# A nanobody against a helical face of carbonic anhydrase

The binder covers two helical stretches and their neighbouring loops on a carbonic anhydrase from the Microgenomates group. This surface mixes hydrophobic side chains with lysines and acidic residues.

Target sequence: MSSSSDTFFTSVGCIDGRVQKPIADFGWKKFGAKYPDTITEAGLVGLFSKDHPDKYLIDSLANKIKISLEKHKSKNIVVSGHEDCAGNPVSEEIHKKDIRKTSDLMSLIFPKVSVFPVYIKKINGEWIVEEL

Starting nanobody sequence: QVQLQESGGGLVQAGGSLRLSCTTSGFTSDYVRLSWFRQAPGEEREFVGAIFVGVGYIDYADSVKGRFTISRDNAKNTFYLQMNSLKTEDTAVYYCAAREILDLADLIVKKYWGQGTQVTVSS

This is the structural model for those sequences.
């Protein structure tokens, strides 16, 4: 079990390494949470935009989120997608819709936690987190 | 078709215990949130607690935390509310409810309600 000085948020997003530090910095700044419980799939938010989402992957993600909420006492979930995503290669507009849909699903499963949809894009050489 | 049937209500003295059951059938999806709500006379329905089936995530209203416990028996398709340390303010009709996610891609959700079971807590 974590100590009382360890604080966590739940990060749900793409595996892409370029965005992991920006997400961690966002969670620290917004929640005062020292550590992201990092839960990933390639192009994660795109998994829920298809007619028949992969149930195994959905169940796996949900179980990992449950652990973060129950064992690490995370109260905040950040759902992210990002530009230049090989696993979800869609326009920014469609990607933002995918992020919001994924966030809505998380809220249906885990209605007592706060869910924060974010989009991450490169501006002047830096990966910047935009809250949606 | 989906059916929810509550049972286990009755009269109990304050400080006592009671277990409510909700037998469920007819869901076509594995993604279902099963909930207990209650409604006292002249009041709106109040959330009591819920479980998201499959994942097993359970949450409670603050007013019942530590006194009420939710569990599920998958083999019997039965959803329970164990109520301990009952107070007169727990007197209400208790409803089993479900939110079934029929389509994950479009987030199509259907809601169902049971008929309710009366719980009366006497002093």
């Amino acid at each position: 079990m974590s100590s009382s000085s360890d604080t966590f948020f739940t990060s749900v997003g793409c595996i892409d390494g370029r965005v992991q530090k920006p997400i961690a910095d966002f969670g620290w700044k917004k929640f005062g949470a020292k550590y992201p419980d990092t839960i990933t799939e390639a192009g994660l938010v795109g998994l829920f935009s298809k007619d028949h989402p992969d149930k195994y992957l959905i169940d796996s993600l949900a179980n990992k989120i449950k652990i973060s909420l129950e064992k690490h006492k995370s109260k905040n979930i950040v759902v992210s997608g990002h530009e230049d995503c090989a696993g979800n290669p869609v326009s920014e507009e469609i990607h933002k819709k995918d992020i919001r849909k994924t966030s809505d699903l998380m809220s249906l499963i885990f209605p007592k936690v706060s869910v924060f949809p974010v989009y991450i894009k490169k501006i002047n050489g830096e990966w910047i987190v935009e809250e949606l | 078709q989906v059916q929810l049937q509550e049972s286990g209500g009755g009269l109990v003295q304050a400080g006592g215990s009671l277990r409510l059951s909700c037998t469920t059938s007819g869901f076509t999806s594995d993604y279902v949130r099963l909930s207990w709500f209650r409604q006292a006379p002249g009041e709106e329905r109040e959330f009591v607690g819920a479980i998201f089936v499959g994942v097993g995530y359970i949450d409670y209203a603050d007013s019942v935390k530590g006194r009420f416990t939710i569990s599920r028996d998958n083999a019997k398709n039965t959803f329970y509310l164990q109520m301990n340390s009952l107070k007169t303010e727990d007197t209400a009709v208790y409803y089993c409810a479900a939110r079934e996610i029929l389509d994950l891609a479009d987030l199509i959700v259907k809601k169902y309600w049971g008929q309710g079971t009366q719980v009366t807590v006497s002093s």

All structures and outcomes here are computed, so each verdict rests on a prediction rather than an experiment. Each variant is compared with the reference, the best design so far. Replacements are always in the binder, and numbering runs sequentially along each chain, without an antibody numbering scheme.

## CDR1 and CDR2 near target Lys55 and Asp59

Q: Gly54 in CDR2 has no steady target contact. Does p.Gly54Ser weaken or strengthen the grip?

A: It strengthens the predicted grip, and this variant becomes the reference. Ser54 only grazes target Asp59, but binder Val55 gains contact with target Asp59 and Asn63, while binder Asp30 loses its salt bridge to target Lys55. Serine, less flexible than glycine, may steady the loop.

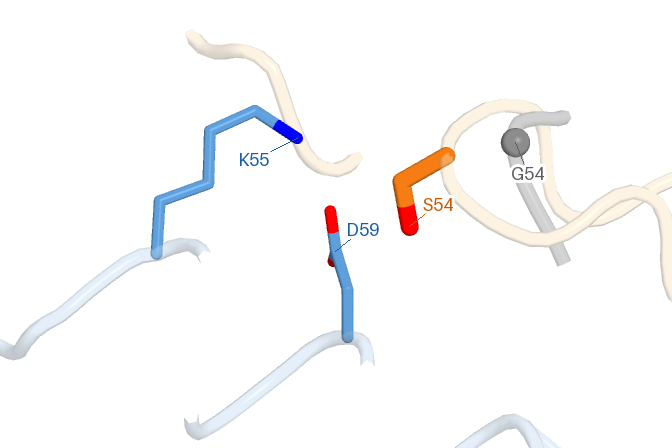
p.Gly54Ser near target Lys55 and Asp59, with the old side chain gray, the new one orange and target residues blue. Dashes in these pictures mark polar contacts in a single prediction; some don't hold up in repeat predictions, and the text doesn't count them.

Q: Tyr31 in CDR1 rests against target Ile58. What's the verdict on p.Tyr31Phe?

A: Unfavourable, with weaker predicted binding. Phe31 touches target Lys55 and Ile58, and binder Ser54 gains a hydrogen bond to target Asp59, while binder Asp62 loses its salt bridge to target Lys112. These mixed changes offer no clear explanation.

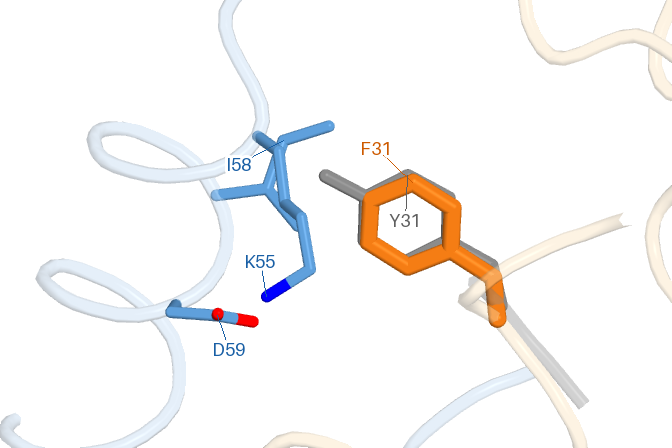
p.Tyr31Phe with target Lys55, Ile58 and Asp59.

Q: Asp30 in CDR1 lies against target Lys55. Does p.Asp30Ser sacrifice binding strength?

A: No, predicted strength is preserved. Ser30 hardly reaches the lysine, which suggests that this contact contributes little.

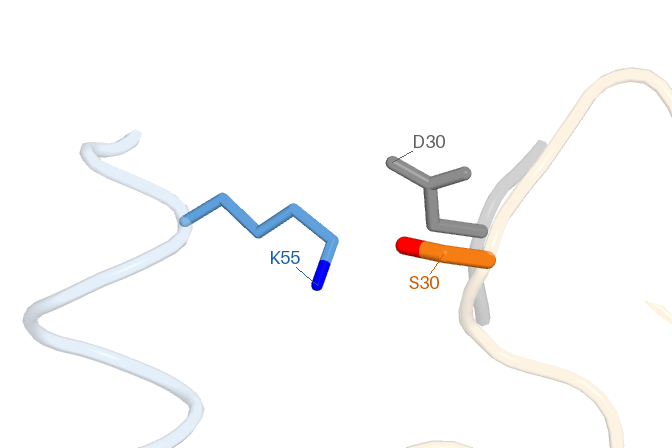
p.Asp30Ser beside target Lys55.

## Around the target helix from Lys101 to Ile109

Q: Arg33 in CDR1 touches target Pro111, and Asp106 in CDR3 forms a salt bridge with target Lys101. Does p.Arg33Phe + p.Asp106Trp loosen or tighten the grip?

A: It loosens the modelled grip. Phe33 shifts to target Leu108 and Ile109, while Trp106 finds no steady partner. Either replacement could be responsible.

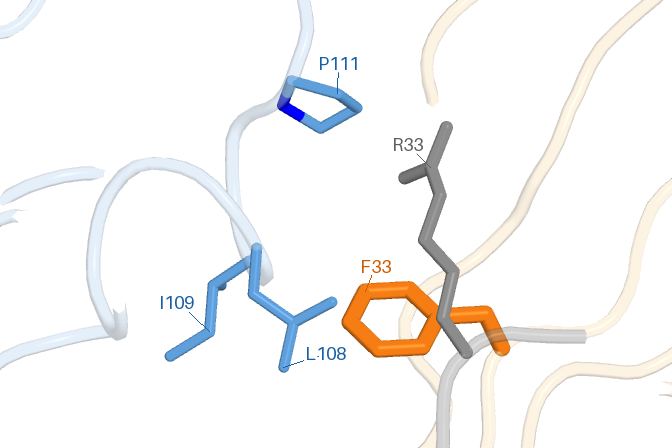
p.Arg33Phe with target Leu108, Ile109 and Pro111.

Q: Leu107 in CDR3 sits against target Asp104 and Leu105. What's the verdict on p.Leu107Phe?

A: Unfavourable: computed binding weakens. Phe107 keeps both partners and adds target Leu108, while binder Asp106 loses its salt bridge. The rigid ring may fit this helix less well despite reaching further.

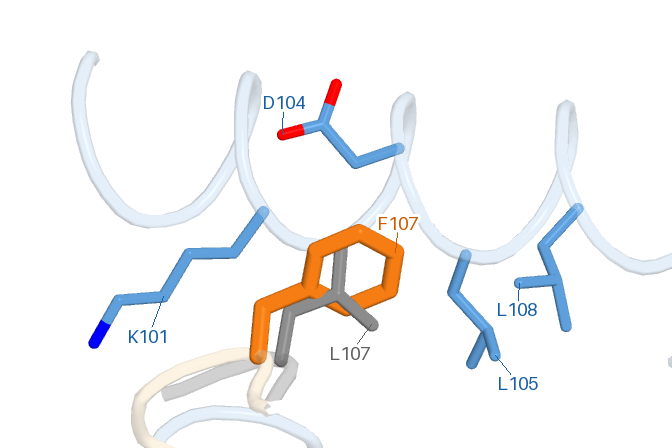
p.Leu107Phe with target Lys101, Asp104, Leu105 and Leu108.

Q: Ala105 in CDR3 touches target Ser49 and makes a backbone hydrogen bond to target Lys101. Does p.Ala105Tyr cost binding strength?

A: No, expected strength is about the same. Tyr105 retains both contacts and adds target Lys50. Binder Asp30 gains a salt bridge, while binder Asp62 and Asp106 lose theirs. There seems to be room for a ring, without net benefit.

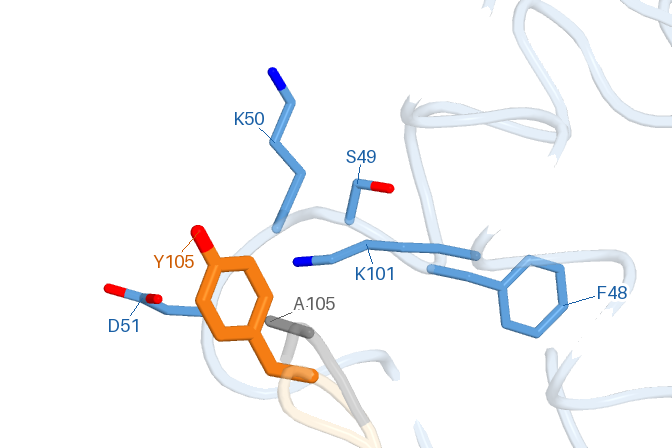
p.Ala105Tyr with target Ser49, Lys50 and Lys101.

## Along and around the target helix from Lys55 to Glu70

Q: Tyr57 in CDR2 lies across target Lys66, Leu69, Glu70 and Phe110. Does p.Tyr57Glu weaken or strengthen the grip?

A: It greatly weakens the predicted grip, and the binder can no longer be placed reliably. A plausible reason is that glutamate removes a broad aromatic surface and brings negative charge near target Glu70.

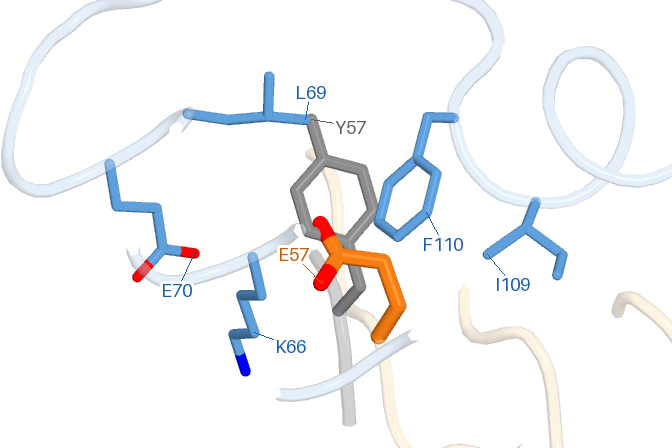
p.Tyr57Glu with target Lys66, Leu69, Glu70 and Phe110.

Q: Binder Tyr31 contacts target Ile58. What's the verdict on p.Tyr31Glu?

A: Neutral, with predicted binding essentially unchanged. Binder Glu31 and Asp30 both form salt bridges with target Lys55, but both also approach the negatively charged target Asp59. Attraction and repulsion may cancel.

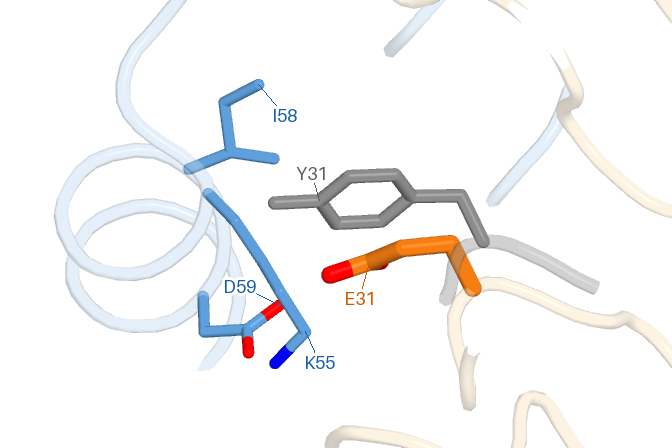
p.Tyr31Glu with target Lys55, Ile58 and Asp59.

Q: Gly56 in CDR2 brushes target Lys66, and Ile101 in CDR3 rests on target Leu108. Does p.Gly56Trp + p.Ile101Phe sacrifice binding strength?

A: Yes, predicted strength falls sharply. Trp56 makes a backbone hydrogen bond to target Lys66, and Phe101 touches target Leu105 and Leu108, but binder Ala105 loses its backbone bond to target Lys101. Added bulk at either position may displace the loops.

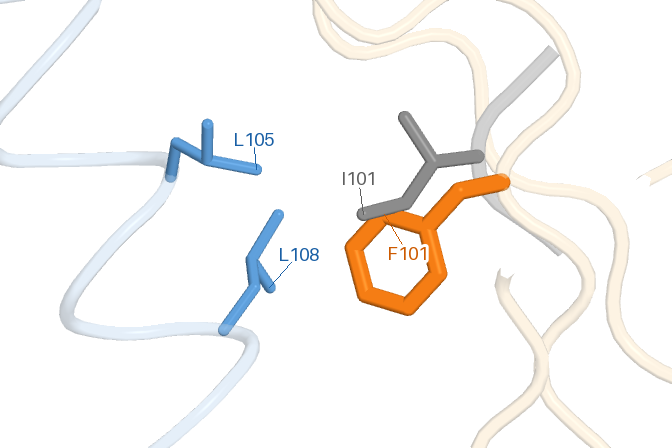
p.Ile101Phe with target Leu105 and Leu108.

Q: Binder Ser54 grazes target Asp59, while binder Ala105 touches target Ser49 and bonds to target Lys101. What's the verdict on p.Ser54Tyr + p.Ala105Leu?

A: Unfavourable, with far weaker computed binding and no dependable model of the complex. Since position 105 tolerates tyrosine, crowding at position 54 is a reasonable suspicion, but neither replacement is tested alone.

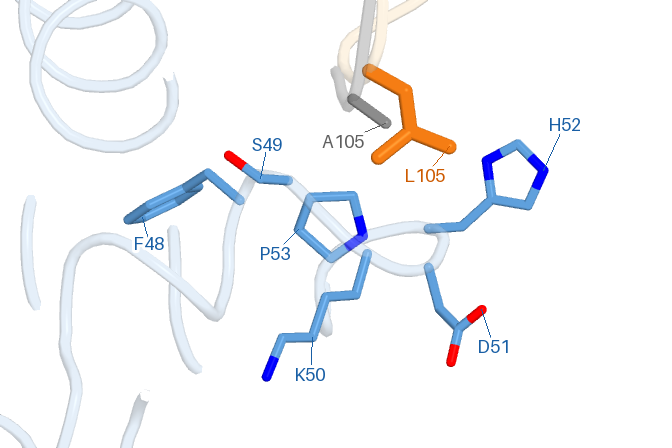
p.Ala105Leu beside the target stretch from Phe48 to Pro53.

Q: Val55 in CDR2 contacts target Asp59, Ala62 and Asn63, with a backbone hydrogen bond to target Lys66. Does p.Val55Ile loosen or tighten the grip?

A: It tightens the modelled grip, and Ile55 joins Ser54 in the reference. Ile55 trades target Asp59 for Phe110 and keeps the other contacts, while binder Tyr31 gains a hydrogen bond to target Asp59. The extra carbon probably improves hydrophobic packing.

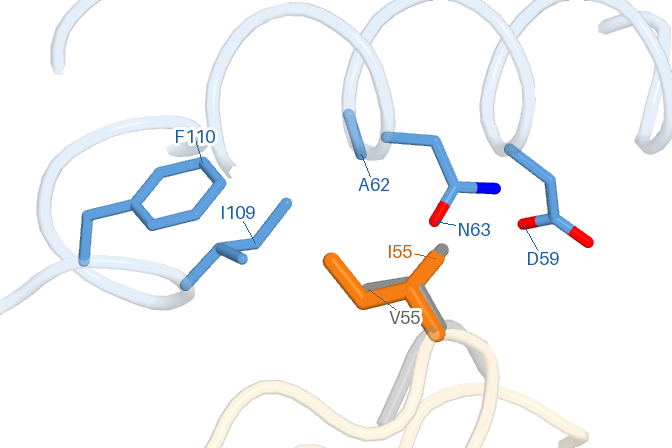
p.Val55Ile with target Asp59, Ala62, Asn63 and Phe110.

## Around target Ile109 and Phe110

Q: Phe52 in CDR2 presses against target Ile109. Does p.Phe52Leu cost binding strength?

A: Yes, the predicted loss is large. Leu52 scarcely reaches that isoleucine, and new contacts from binder Arg99 and Leu107 to target Leu108 do not compensate. Leucine is probably too small to stand in for the ring.

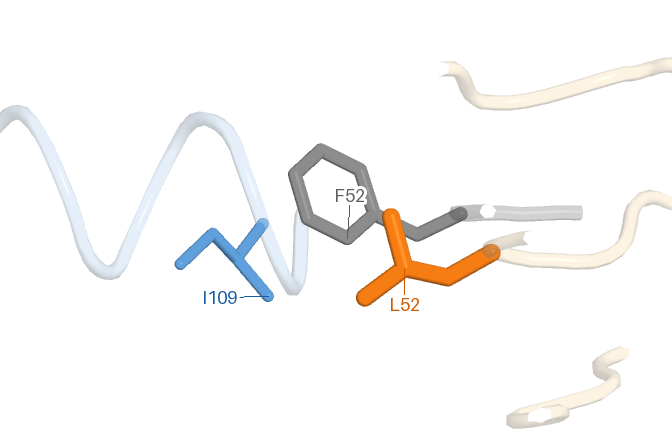
p.Phe52Leu beside target Ile109.

Q: Binder Tyr31 touches target Ile58 and hydrogen-bonds to target Asp59, while binder Phe52 meets target Ile109. Does p.Tyr31Leu + p.Phe52Trp weaken or strengthen the grip?

A: Neither, the predicted grip is essentially unchanged. Leu31 moves to target Lys55, and Trp52 covers target Leu108 and Ile109. Another aromatic ring seems acceptable at position 52, though the replacements could offset each other.

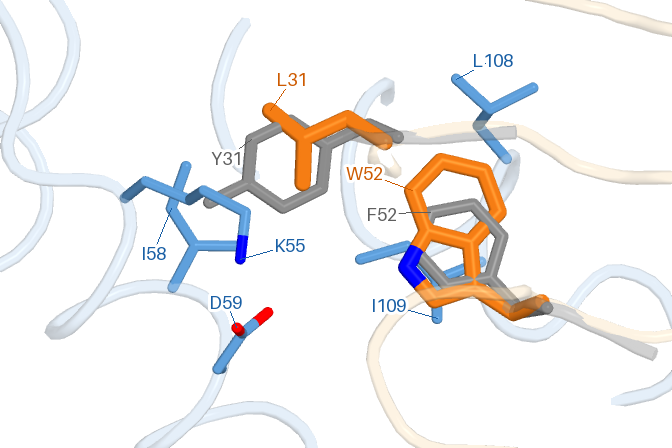
p.Tyr31Leu + p.Phe52Trp with target Lys55, Ile58, Asp59, Leu108 and Ile109.

Q: Binder Tyr57 spans target Lys66, Leu69, Glu70 and Phe110, and binder Ile101 touches target Leu108. What's the verdict on p.Tyr57Met + p.Ile101Phe?

A: Unfavourable: expected binding is far weaker. Met57 keeps only target Leu69 and Phe110, while Phe101 stays on target Leu108. Reduced coverage at position 57 may matter, but Phe101 could also contribute.

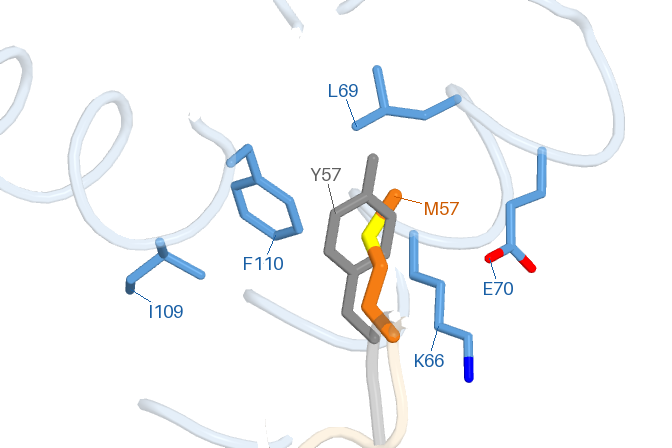
p.Tyr57Met with target Lys66, Leu69, Glu70 and Phe110.

Q: With binder Tyr57 covering that same patch, does p.Tyr57Ile sacrifice binding strength?

A: Yes, computed strength drops steeply. Ile57 retains only target Phe110, and binder Ile55 loses target Asn63. Hydrophobicity alone appears insufficient without tyrosine's reach and flat shape.

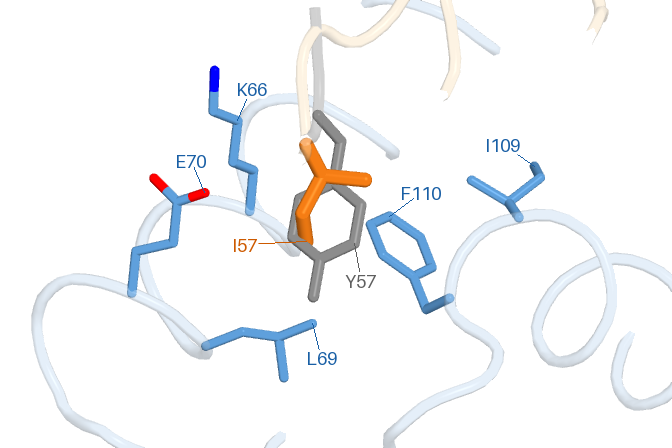
p.Tyr57Ile with target Lys66, Leu69, Glu70 and Phe110.

## CDR3 near target Lys101 and Leu108

Q: In CDR3, Leu102 has no steady target contact, and Asp106 forms a salt bridge with target Lys101. Does p.Leu102Val + p.Asp106Arg loosen or tighten the grip?

A: It tightens the predicted grip, and both replacements enter the reference. Neither new residue touches the target consistently, so the salt bridge is gone. Elsewhere, binder Tyr31 gains packing against target Lys55 and Asp59, plus a hydrogen bond to that lysine's backbone. Local contacts do not explain the gain, and neither replacement can be credited alone.

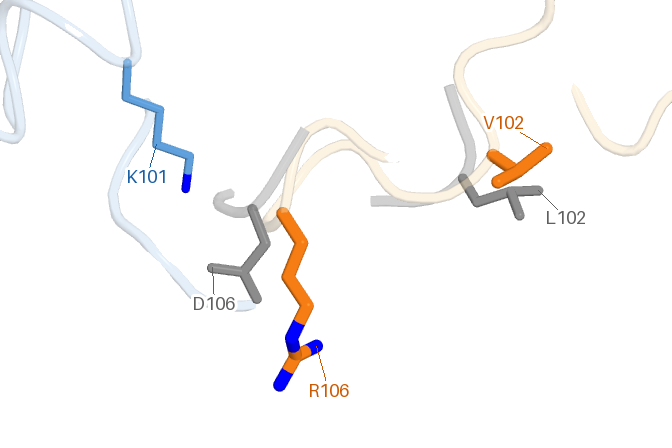
p.Leu102Val + p.Asp106Arg with target Lys101.

Q: Val109 in CDR3 leans on target Leu108. What's the verdict on p.Val109Leu?

A: Neutral: modelled binding is about the same, so the reference stands. Leu109 keeps that partner, and binder Ile55 adds packing against target Lys66. Either aliphatic side chain seems adequate.

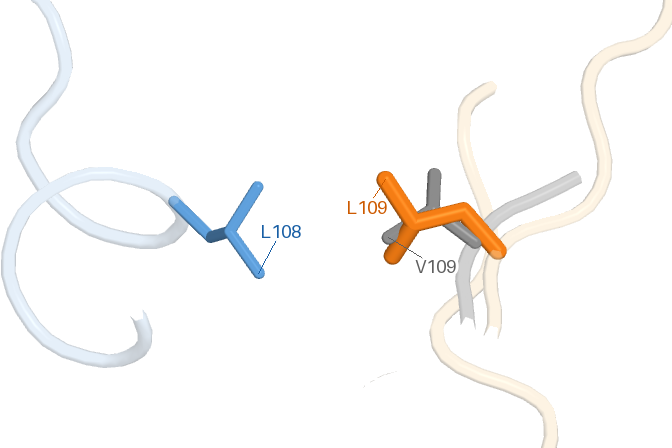
p.Val109Leu beside target Leu108.

## The whole interface

The best variant carries p.Gly54Ser + p.Val55Ile + p.Leu102Val + p.Asp106Arg. Its interface is confidently modelled, and its predicted binding is far better than that of the start.

Final sequence: QVQLQESGGGLVQAGGSLRLSCTTSGFTSDYVRLSWFRQAPGEEREFVGAIFVSIGYIDYADSVKGRFTISRDNAKNTFYLQMNSLKTEDTAVYYCAAREIVDLARLIVKKYWGQGTQVTVSS

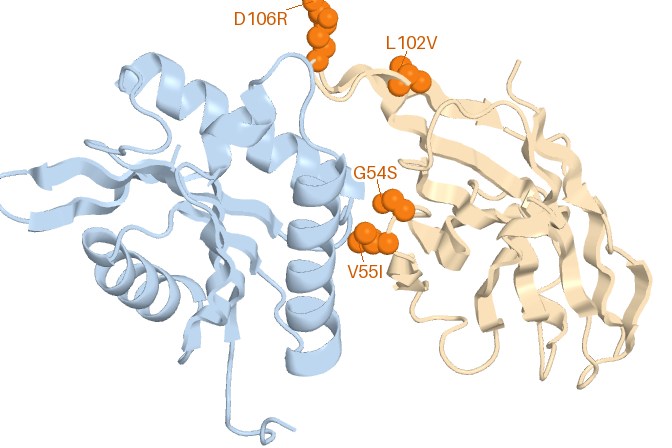
The final complex, with the target pale blue, the binder pale orange and side chains that differ from the start as orange spheres.

The predictions favor a binder that covers target Leu108, Ile109 and Phe110 with well-fitted nonpolar surfaces. In CDR2, that means an aromatic ring at position 52, isoleucine at 55, and tyrosine at 57 reaching across to target Lys66, Leu69 and Glu70. Serine is preferred to glycine at 54. In CDR3, aliphatic Ile101, Leu107 and Val109 gather around target Leu108.

Binder positions 30, 105 and 109 tolerate some change, position 31 responds unevenly, and the salt bridge from position 106 appears dispensable. The predictions argue against leucine at 52, non-aromatic residues at 57, and phenylalanine at 31 or 107. Large rings at 33, 54, 56, 101 and 106 also warrant caution, although that evidence comes only from paired replacements.